# Substitutions in a minibinder against a deazaflavin-dependent oxidoreductase

The surface this binder covers centers on a target helix that is aromatic and methionine-rich at one end and positively charged at the other. Beside it lie a hydrophobic loop, a glycine-rich loop and a second helix bearing basic residues. The target is a deazaflavin-dependent oxidoreductase of the nitroreductase family from Haloactinopolyspora alba, and the binder is an 80-residue miniprotein.

Target sequence: MTPNQQADERGARRPGTPGAFSRWMQRTMNARMIRKVRRGRGEFMGMDVLVLRTVGRRSGQGRETPLAWFDEGSDARLVVASGGGSRNPAWHANLMAHPDQVSIELPGGDVTSVTPQQLDGAEREHAWQRIATAQPRIAKYQSKSERQYPVVRLTPR

Starting binder: DNAEFRDFLEEAGISRKEAKKAAYRFAYLIENSDDEDDGEVFAKFKRRFRGLFSGDQLNKFLQFLVDYYLNDGDFFFFDD

Co-folded model of the target and the binder:
């Protein structure tokens, strides 16, 4: 899908830019999932969910995003910047711009500061294999995407 | 690009307009079902749309919506 855009003059959008439906759907579903995590219910369809807290890349305002996360056998957690079509999601840009202001909220738990590390090379490939094993459909979407999804390790600080 | 989702809808004989309506209704159920577990919300969705989808197609459609949501909500298919 090639949402386009700038330029709302003709209803066209720049490729990789979410339109009104995508934004509304995200807001609606995110709000519910954040409330569920805060009530201690951090699972959705067998997926573990956390609330990622970042600061907006340009605005500096706090942002909250519910994300599926994947275990790698330590206290660090993996998240994948899938979605957003041809562009990385906003939470990834926020996290990369302000890596010292990242925290996670776990179900019924405290907010914990984390140090994000975007993985590359062999380390990324090993993490990706764990992720793809846990959720085979994400590998399917990756195979159809023109961008390689960033994989980020979130380590408690 | 959501080519797999597009192929699925074509095979199921479901128009983009019908799929968008179902997706809007799913979000509405999500918004109005804070205290229900996910299985109950999904069951309501399935009962509402069993006339549009076969049982297997309905499960697949819901799985696409869920996967898109958990991976940062890539719903661009419905935006243009």
């Amino acid at each position: 899908m090639t949402p386009n855009q700038q330029a709302d003059e003709r209803g066209a959008r720049r490729p990789g830019t979410p339109g009104a439906f995508s934004r509304w759907m995200q807001r609606t579903m995110n709000a519910r999932m954040i409330r569920k995590v805060r009530r201690g219910r951090g699972e959705f369809m067998g997926m573990d969910v956390l609330v990622l807290r970042t600061v907006g890349r340009r605005s500096g305002q706090g942002r909250e995003t519910p994300l599926a996360w994947f275990d790698e056998g330590s206290d660090a957690r993996l998240v994948v910047a899938s979605g957003g079509g041809s562009r990385n999601p906003a939470w990834h840009a926020n996290l990369m711009a302000h890596p010292d202001q990242v925290s996670i909220e776990l179900p019924g738990g405290d907010v914990t500061s984390v140090t994000p590390q975007q993985l590359d090379g062999a380390e990324r490939e090993h993490a990706w294999q764990r992720i793809a094993t846990a959720q085979p459909r994400i590998a399917k979407y990756q195979s159809k995407s023109e961008r390689q999804y960033p994989v980020v390790r979130l380590t408690p600080r | 690009d959501n080519a797999e989702f597009r192929d699925f809808l074509e095979e199921a004989g479901i128009s983009r307009k019908e799929a968008k309506k179902a997706a809007y209704r799913f979000a509405y159920l999500i918004e109005n079902s804070d205290d229900e577990d996910d299985g109950e919300v999904f069951a309501k969705f399935k009962r509402r749309f069993r006339g549009l989808f076969s049982g297997d197609q309905l499960n697949k459609f819901l799985q696409f919506l869920v996967d898109y949501y958990l991976n940062d909500g890539d719903f661009f298919f419905f935006d243009d």

Every structure and binding effect here comes from a model's assessment of the interface, not from measurement.

At the start, binder helix 2 lies along target residues F21 to R32, and the acidic stretch after it faces the target's R32, R35, K36 and R39. Binder helices 3 and 4 cover target F44 and M45, helix 1 reaches target K140 and K144, and the binder's tail runs past target P18 to S22. Each trial makes substitutions in the baseline, the highest-ranking design up to that point, and is compared with it.

## Trial 1: Y69F

Removing the hydroxyl from Y69, in binder helix 4, raises predicted affinity. The tyrosine hydrogen-bonds to the backbone of target M29 and contacts M29, N30, M33 and F44. Phenylalanine instead settles against target M25, Q26 and M29, with its backbone bonded to Q26, while binder L70 picks up M33. A purely nonpolar ring plausibly suits these methionines well enough to outweigh the lost hydroxyl bond. Y69F joins the baseline.

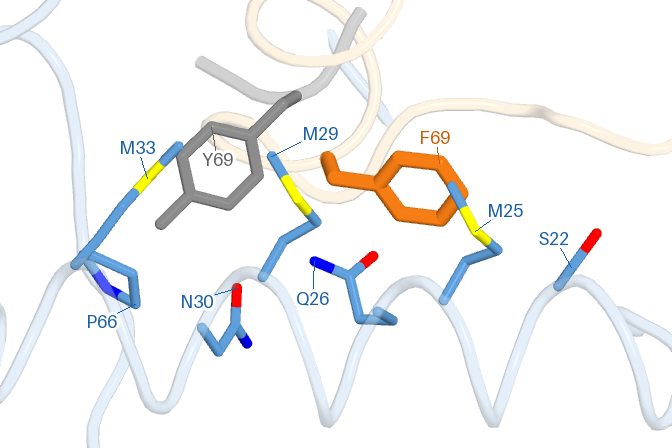
Y69F near target M25, Q26, M29 and M33, with the old side chain gray, the new one orange and target residues blue. Throughout, dashed lines are the polar contacts of just the one model drawn; the text follows the consensus of the predictions, so the two can differ.

## Trial 2: Y24F/S33A/D79N

This triple substitution ranks lower than the baseline. In binder helix 2, F24 keeps the tyrosine's contacts with target F21 and W24. In the following loop, A33 loses the backbone hydrogen bond that serine makes to target R32. In the tail, N79 still bonds to target G19 and the S22 side chain, but loses aspartate's bond to the S22 backbone. Either lost bond could matter, and the effects cannot be separated. None of the three is kept.

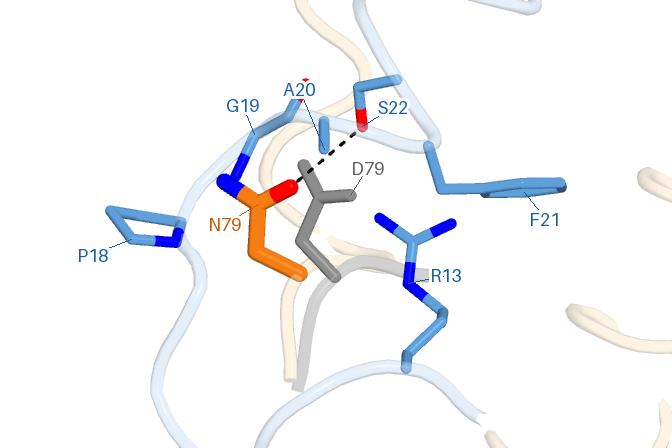
D79N beside target P18, G19, F21 and S22.

## Trial 3: N71Y

A tyrosine at binder position 71, in helix 4, leaves predicted affinity essentially unchanged. Asparagine's backbone hydrogen bond with target G83 gives way to ring contacts with target Q135 and I138. Nearby, binder D72 gains a bond to target G84 and binder F69 loses its bond to Q26. The gains and losses seem to cancel, and N71 stays.

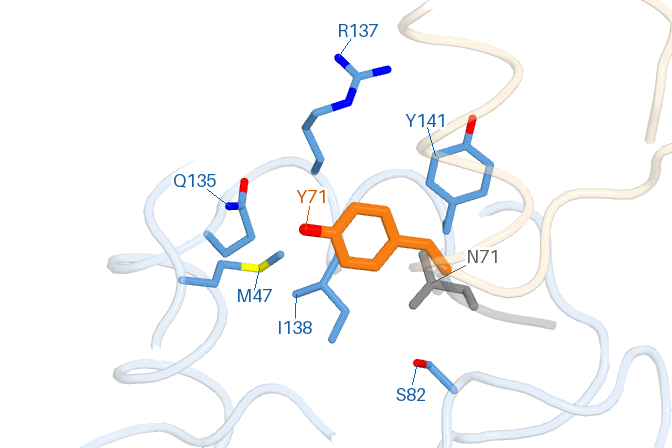
N71Y with target S82, Q135 and I138, the old binder laid onto the new pose.

## Trial 4: D38Q

D38Q, in binder helix 3, is predicted to destabilize the complex severely. The aspartate forms salt bridges with target R32 and K36 and rests against F44. Glutamine is longer and neutral, so it cannot supply that charge pairing, a likely cause of the drop. The model cannot place this variant reliably, so its new contacts are unknown. The baseline keeps D38.

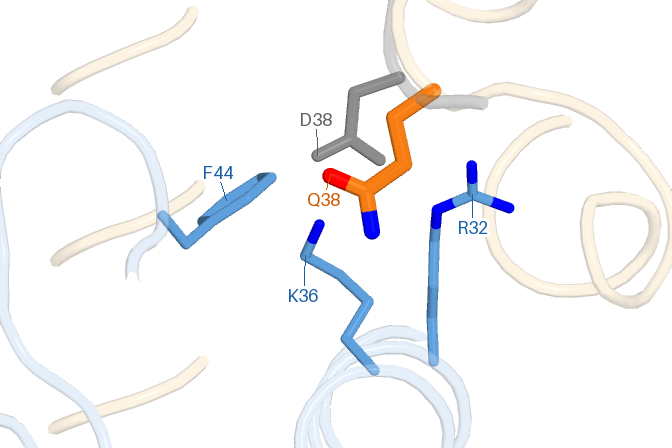
D38Q laid onto the earlier design's pose, with target R32, K36 and F44.

## Trial 5: D79V

With valine at position 79 of the binder's tail, predicted affinity is far lower. Aspartate hydrogen-bonds to the backbone of target G19 and S22 and to the S22 side chain, at the start of the target helix. Valine's side chain can make no such bonds, which may release the tail, although no trustworthy pose is available to show it. D79 is retained.

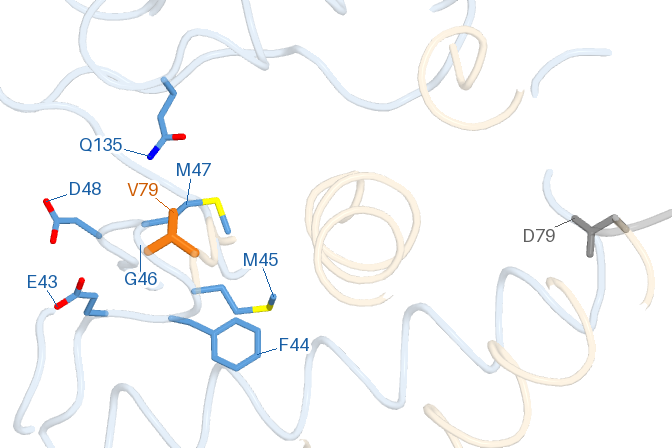
D79V laid onto the earlier design's pose, with target residues E43 to D48 and Q135.

## Trial 6: A23M

The A23M variant, altered in binder helix 2, underperforms in silico. Alanine touches target M25, and methionine keeps that contact while also reaching F21. Binder D34 gains a salt bridge with target R39 as well. These additions do not explain the decline, and they show that a larger contact surface need not rank higher. The substitution is dropped.

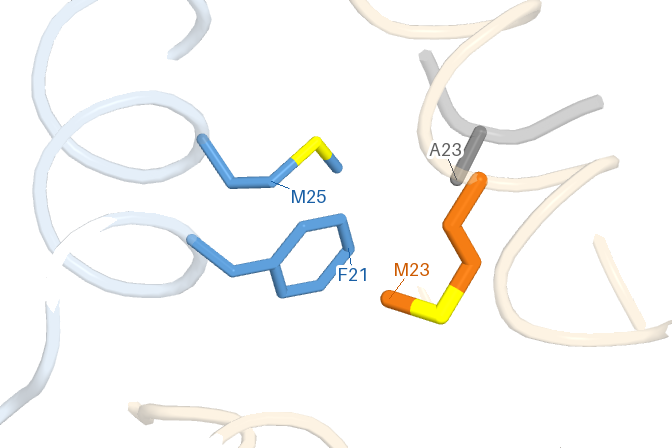
A23M next to target F21 and M25.

## Trial 7: D72G

D72G, in the loop after binder helix 4, is expected to enhance affinity. The aspartate lies against target T65, P89 and W91, with a backbone bond to G84, whereas glycine only skims this area. Binder F69 also loses its bond to target Q26. The benefit may come from removing a charge that has no basic partner in largely nonpolar surroundings, or from letting the chain turn more easily. D72G is carried forward.

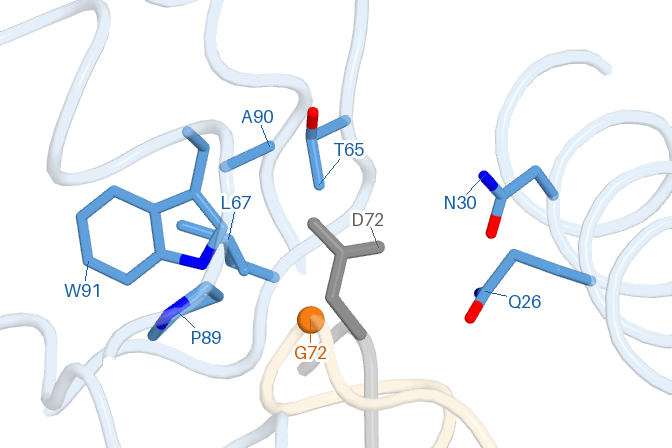
D72G near target T65, L67, P89 and W91.

## Trial 8: D34P

Proline at position 34, in the binder loop between helices 2 and 3, ranks level with the baseline. The backbone hydrogen bond at this position moves from target R32 to R35. Aspartate forms no salt bridge in this baseline, which may be why its charge is dispensable. The baseline is unchanged.

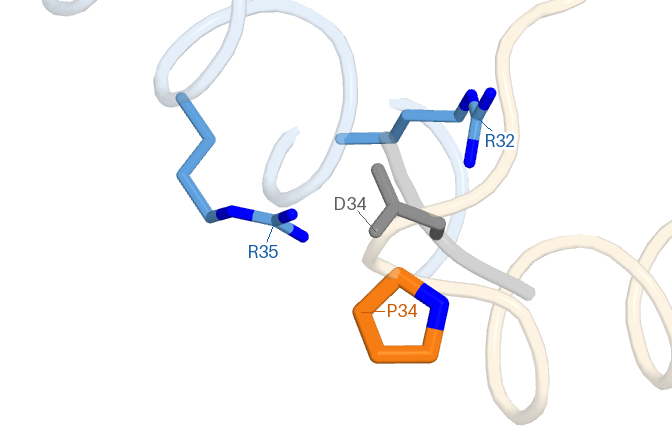
D34P with target R32 and R35.

## Trial 9: A27V/D74G

Together, A27V and D74G outperform the baseline in silico. In binder helix 2, alanine contacts target W24 and M25, and valine extends this to T28 and M29, as if filling spare room along the target helix. In the tail, D74 rests against target P18, while G74 only brushes Q26 and G84. Binder F76 gains contact with target G84, and binder A23 loses M25. Fuller hydrophobic packing and the removal of an unpaired charge are both plausible, but neither is tested alone. Both substitutions enter the baseline.

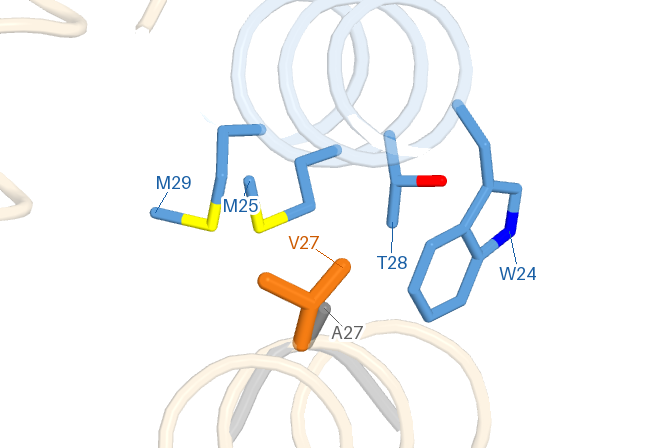
A27V against target W24, M25, T28 and M29.

## Trial 10: N71Y

On the updated baseline, N71Y is expected to reduce affinity. Asparagine contacts target S82 and shares a backbone bond with G83. Tyrosine reaches target M47, A68, F70, I138 and Y141 and hydrogen-bonds with S82 and Q135, while binder E36 loses a salt bridge to target R41. The richer contacts do not account for the result. Tyrosine brings no benefit on either baseline, so N71 remains.

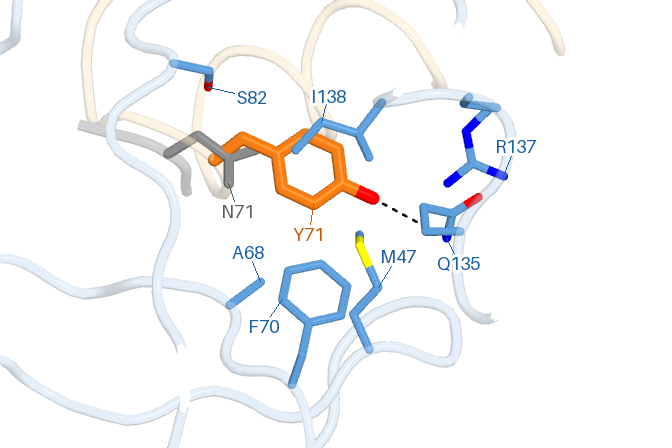
N71Y among target M47, A68, F70, S82, Q135 and I138.

## Trial 11: I30L

Exchanging isoleucine for leucine at position 30 of binder helix 2 makes no appreciable difference to predicted affinity. Both contact target M29 and R32 and make a backbone hydrogen bond to R32, although binder F26 loses touch with M29 in the variant. The site appears to accept either nonpolar shape. I30 stays.

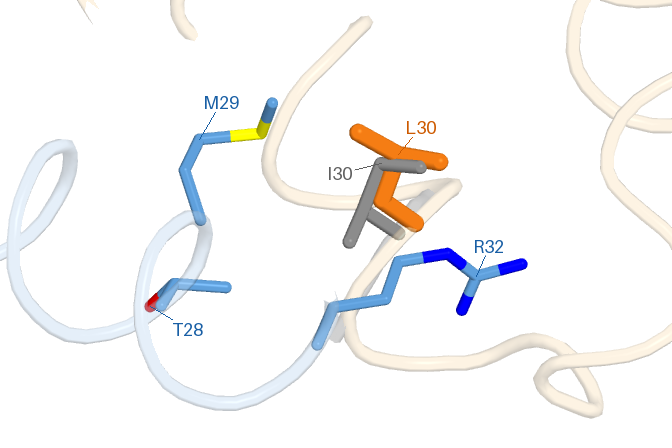
I30L beside target T28, M29 and R32.

## Trial 12: E4D/E31A

The E4D/E31A pair performs about as well as the baseline in silico. In binder helix 1, the shorter D4 preserves the salt bridge with target K144 and adds contact with K140 and a bond to the Y141 backbone. In helix 2, A31 gives up most of glutamate's contact with target W24 and T28. Both changes may be mild, or they may offset each other. Neither is adopted.

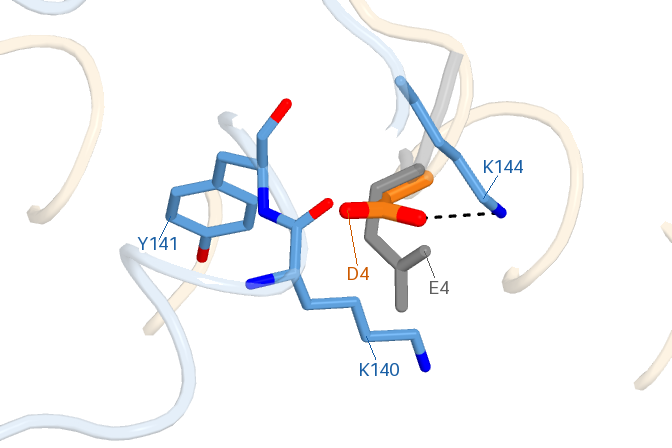
E4D with target K140, Y141 and K144.

## Trial 13: V66E

Predicted affinity falls sharply with V66E, in binder helix 4. Valine sits against target F44, M45 and M47, the hydrophobic loop. Glutamate would bring a charge into this patch, where shedding its bound water is costly. That explanation is an inference, since the model finds no dependable arrangement for the complex. The substitution is discarded.

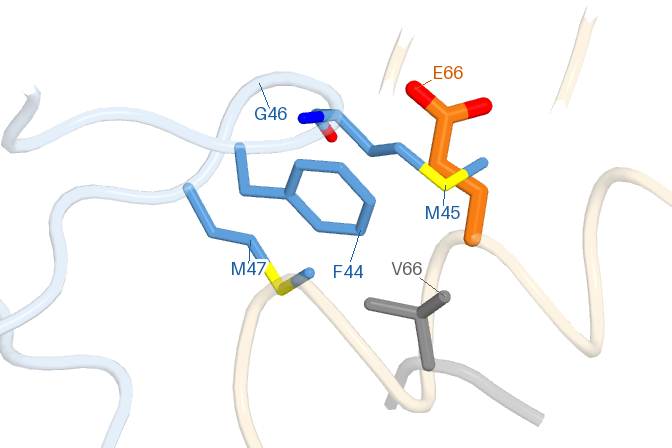
V66E laid onto the earlier design's pose, with target F44, M45, G46 and M47.

## Trial 14: A3L/D35S

A3L/D35S ranks neither higher nor lower to any clear degree. In binder helix 1, leucine touches target K144 just as alanine does. In the acidic loop, S35 keeps a backbone bond to target R32 but gives up aspartate's salt bridges with R32, R35 and R39. Those bridges may be worth little, as is common for exposed ion pairs, unless L3 compensates. The baseline stands.

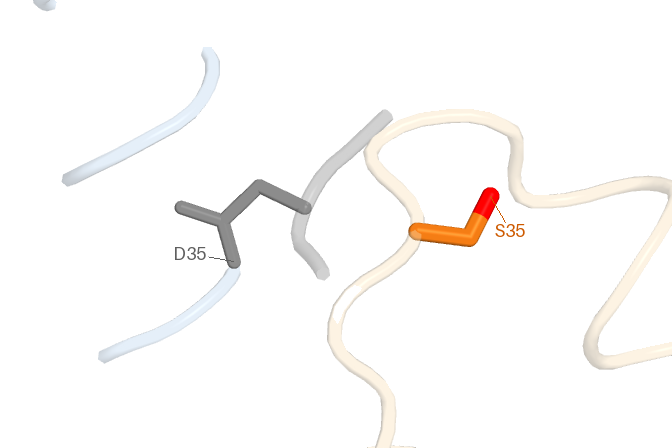
D35S with the old binder laid onto the new pose, where no target residue is close enough to be drawn.

## Trial 15: Y24L/D35E/D38T

This combination ranks far lower than the baseline. Binder L24 maintains contact with target F21 and W24. Binder E35 keeps its charge but loses the salt bridges, lying against target K36 and R39 instead. Binder T38 replaces the bridges to target R32 and K36 with a hydrogen bond to K36 and contact with F44. Position 38 is the leading suspect, because neutral glutamine alone causes a similarly large drop there, but the other substitutions may contribute. All three are set aside.

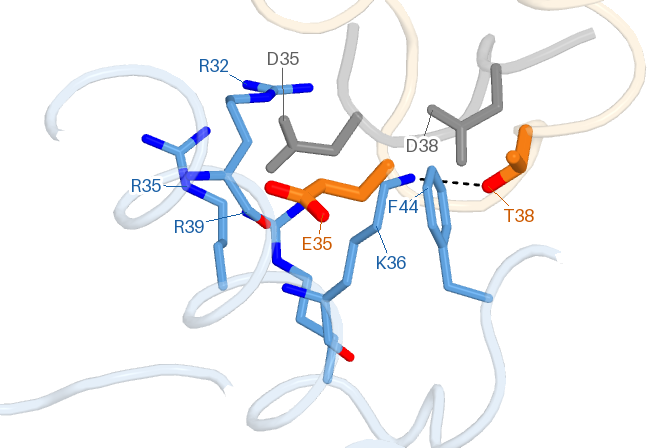
D35E and D38T with target R32, R35, K36, R39 and F44.

## Trial 16: D34P

Introduced into a baseline that now includes A27V/D74G, D34P is predicted to stabilize the complex. Aspartate's backbone bond to target R32 disappears, and proline makes only glancing contact with R32, R35 and R39. The surrounding binder residues rearrange: I30, S33 and D35 lose hydrogen bonds to R32, E36 gains one, and D38 sits more closely against target K36. Proline restricts the backbone and may favor a useful loop shape. Its neutral result in trial 8 suggests that any such benefit depends on the rest of the binder. D34P is kept.

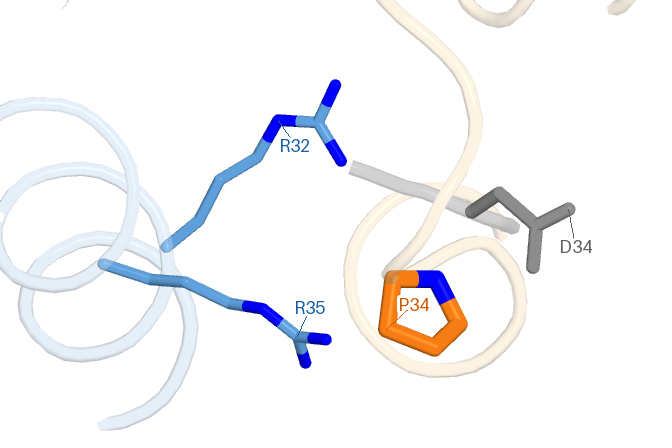
D34P beside target R32 and R35.

## Trial 17: D7A/Y28A/V66A

Predicted affinity is higher with these three alanine substitutions. In binder helix 1, A7 loses aspartate's salt bridge with target K144, and binder E4 loses its bridge to K144 too. Position 28 in helix 2 hardly meets target W24 before or after. In helix 4, A66 retains valine's contacts with target F44 and M45, and binder Q63 gains a bond to the M45 backbone. A smaller nonpolar residue at 66 might let the helix settle closer, but no single substitution can be credited. All three join the baseline.

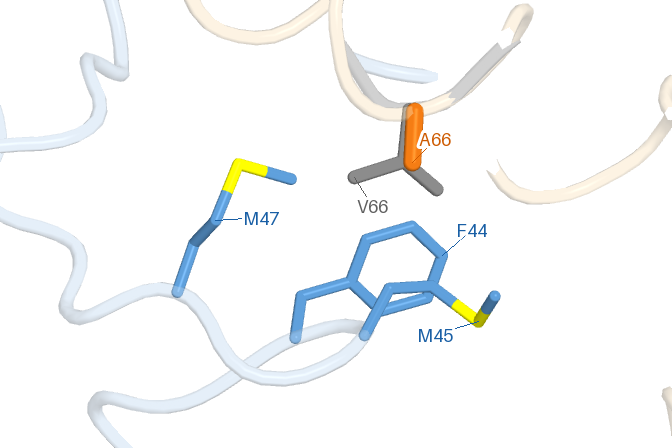
V66A facing target F44, M45 and M47.

## Trial 18: L62A

L62A, in binder helix 4, underperforms the baseline in silico. Leucine and alanine both merely graze target M45, so direct contacts do not explain the loss. Binder helix 1 shifts, with A3 and E4 leaving target K144, A7 meeting it, and E4 moving toward target S145 and Y149. Leucine may help hold the binder's own helices in place. L62 is retained.

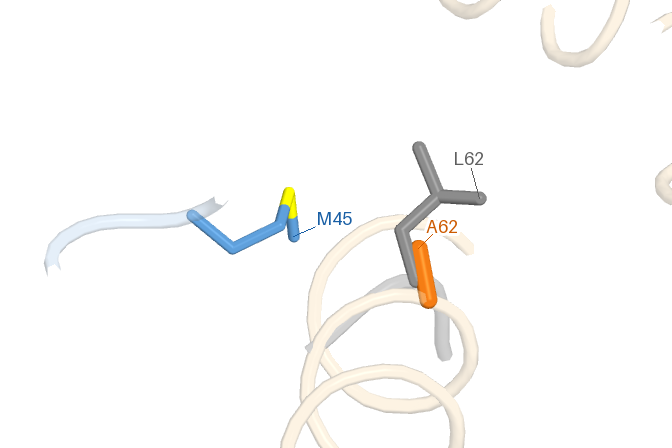
L62A near target M45.

## The resulting design

The best design is the one from trial 17, carrying D7A/A27V/Y28A/D34P/V66A/Y69F/D72G/D74G. It ranks far higher than the starting binder, and its interface is modelled with confidence.

Final binder: DNAEFRAFLEEAGISRKEAKKAAYRFVALIENSPDEDDGEVFAKFKRRFRGLFSGDQLNKFLQFLADYFLNGGGFFFFDD

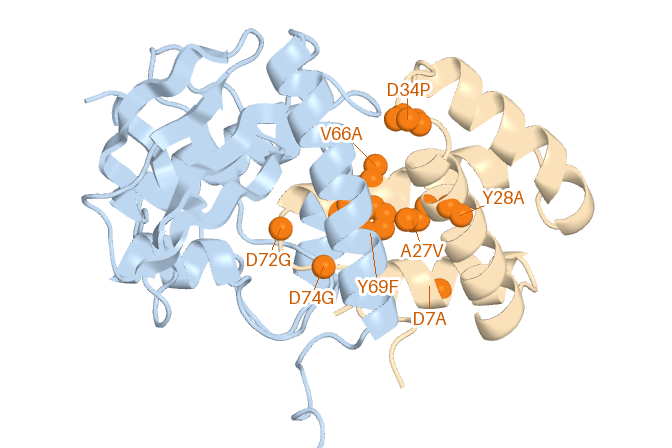
The whole final complex, with the target pale blue, the binder pale orange and side chains that differ from the start shown as orange spheres.

## What this target wants from a binder

The predictions favor nonpolar side chains along the target's F21, W24, M25 and M29. Phenylalanine at binder position 69 is the directly tested gain, valine at 27 belongs to a favorable pair, and isoleucine or leucine serves at 30. The target's F44, M45 and M47 patch is covered by binder F42, A66 and L70. Position 66 suits a small nonpolar residue, and glutamate there is strongly disfavored.

Two binder aspartates appear to anchor the interface: D38, paired with target R32 and K36, and D79, hydrogen-bonded near target G19. Every variant that replaces either ranks lower. Other aspartates seem expendable. Glycine is favored at 72, as is proline at 34 in the later baseline, while the charges at 7 and 74 are removed in favorable combinations.

The predictions argue against adding bulk merely to gain contacts, as with methionine at binder position 23 or tyrosine at 71. They also favor keeping binder L62, even though it scarcely meets the target.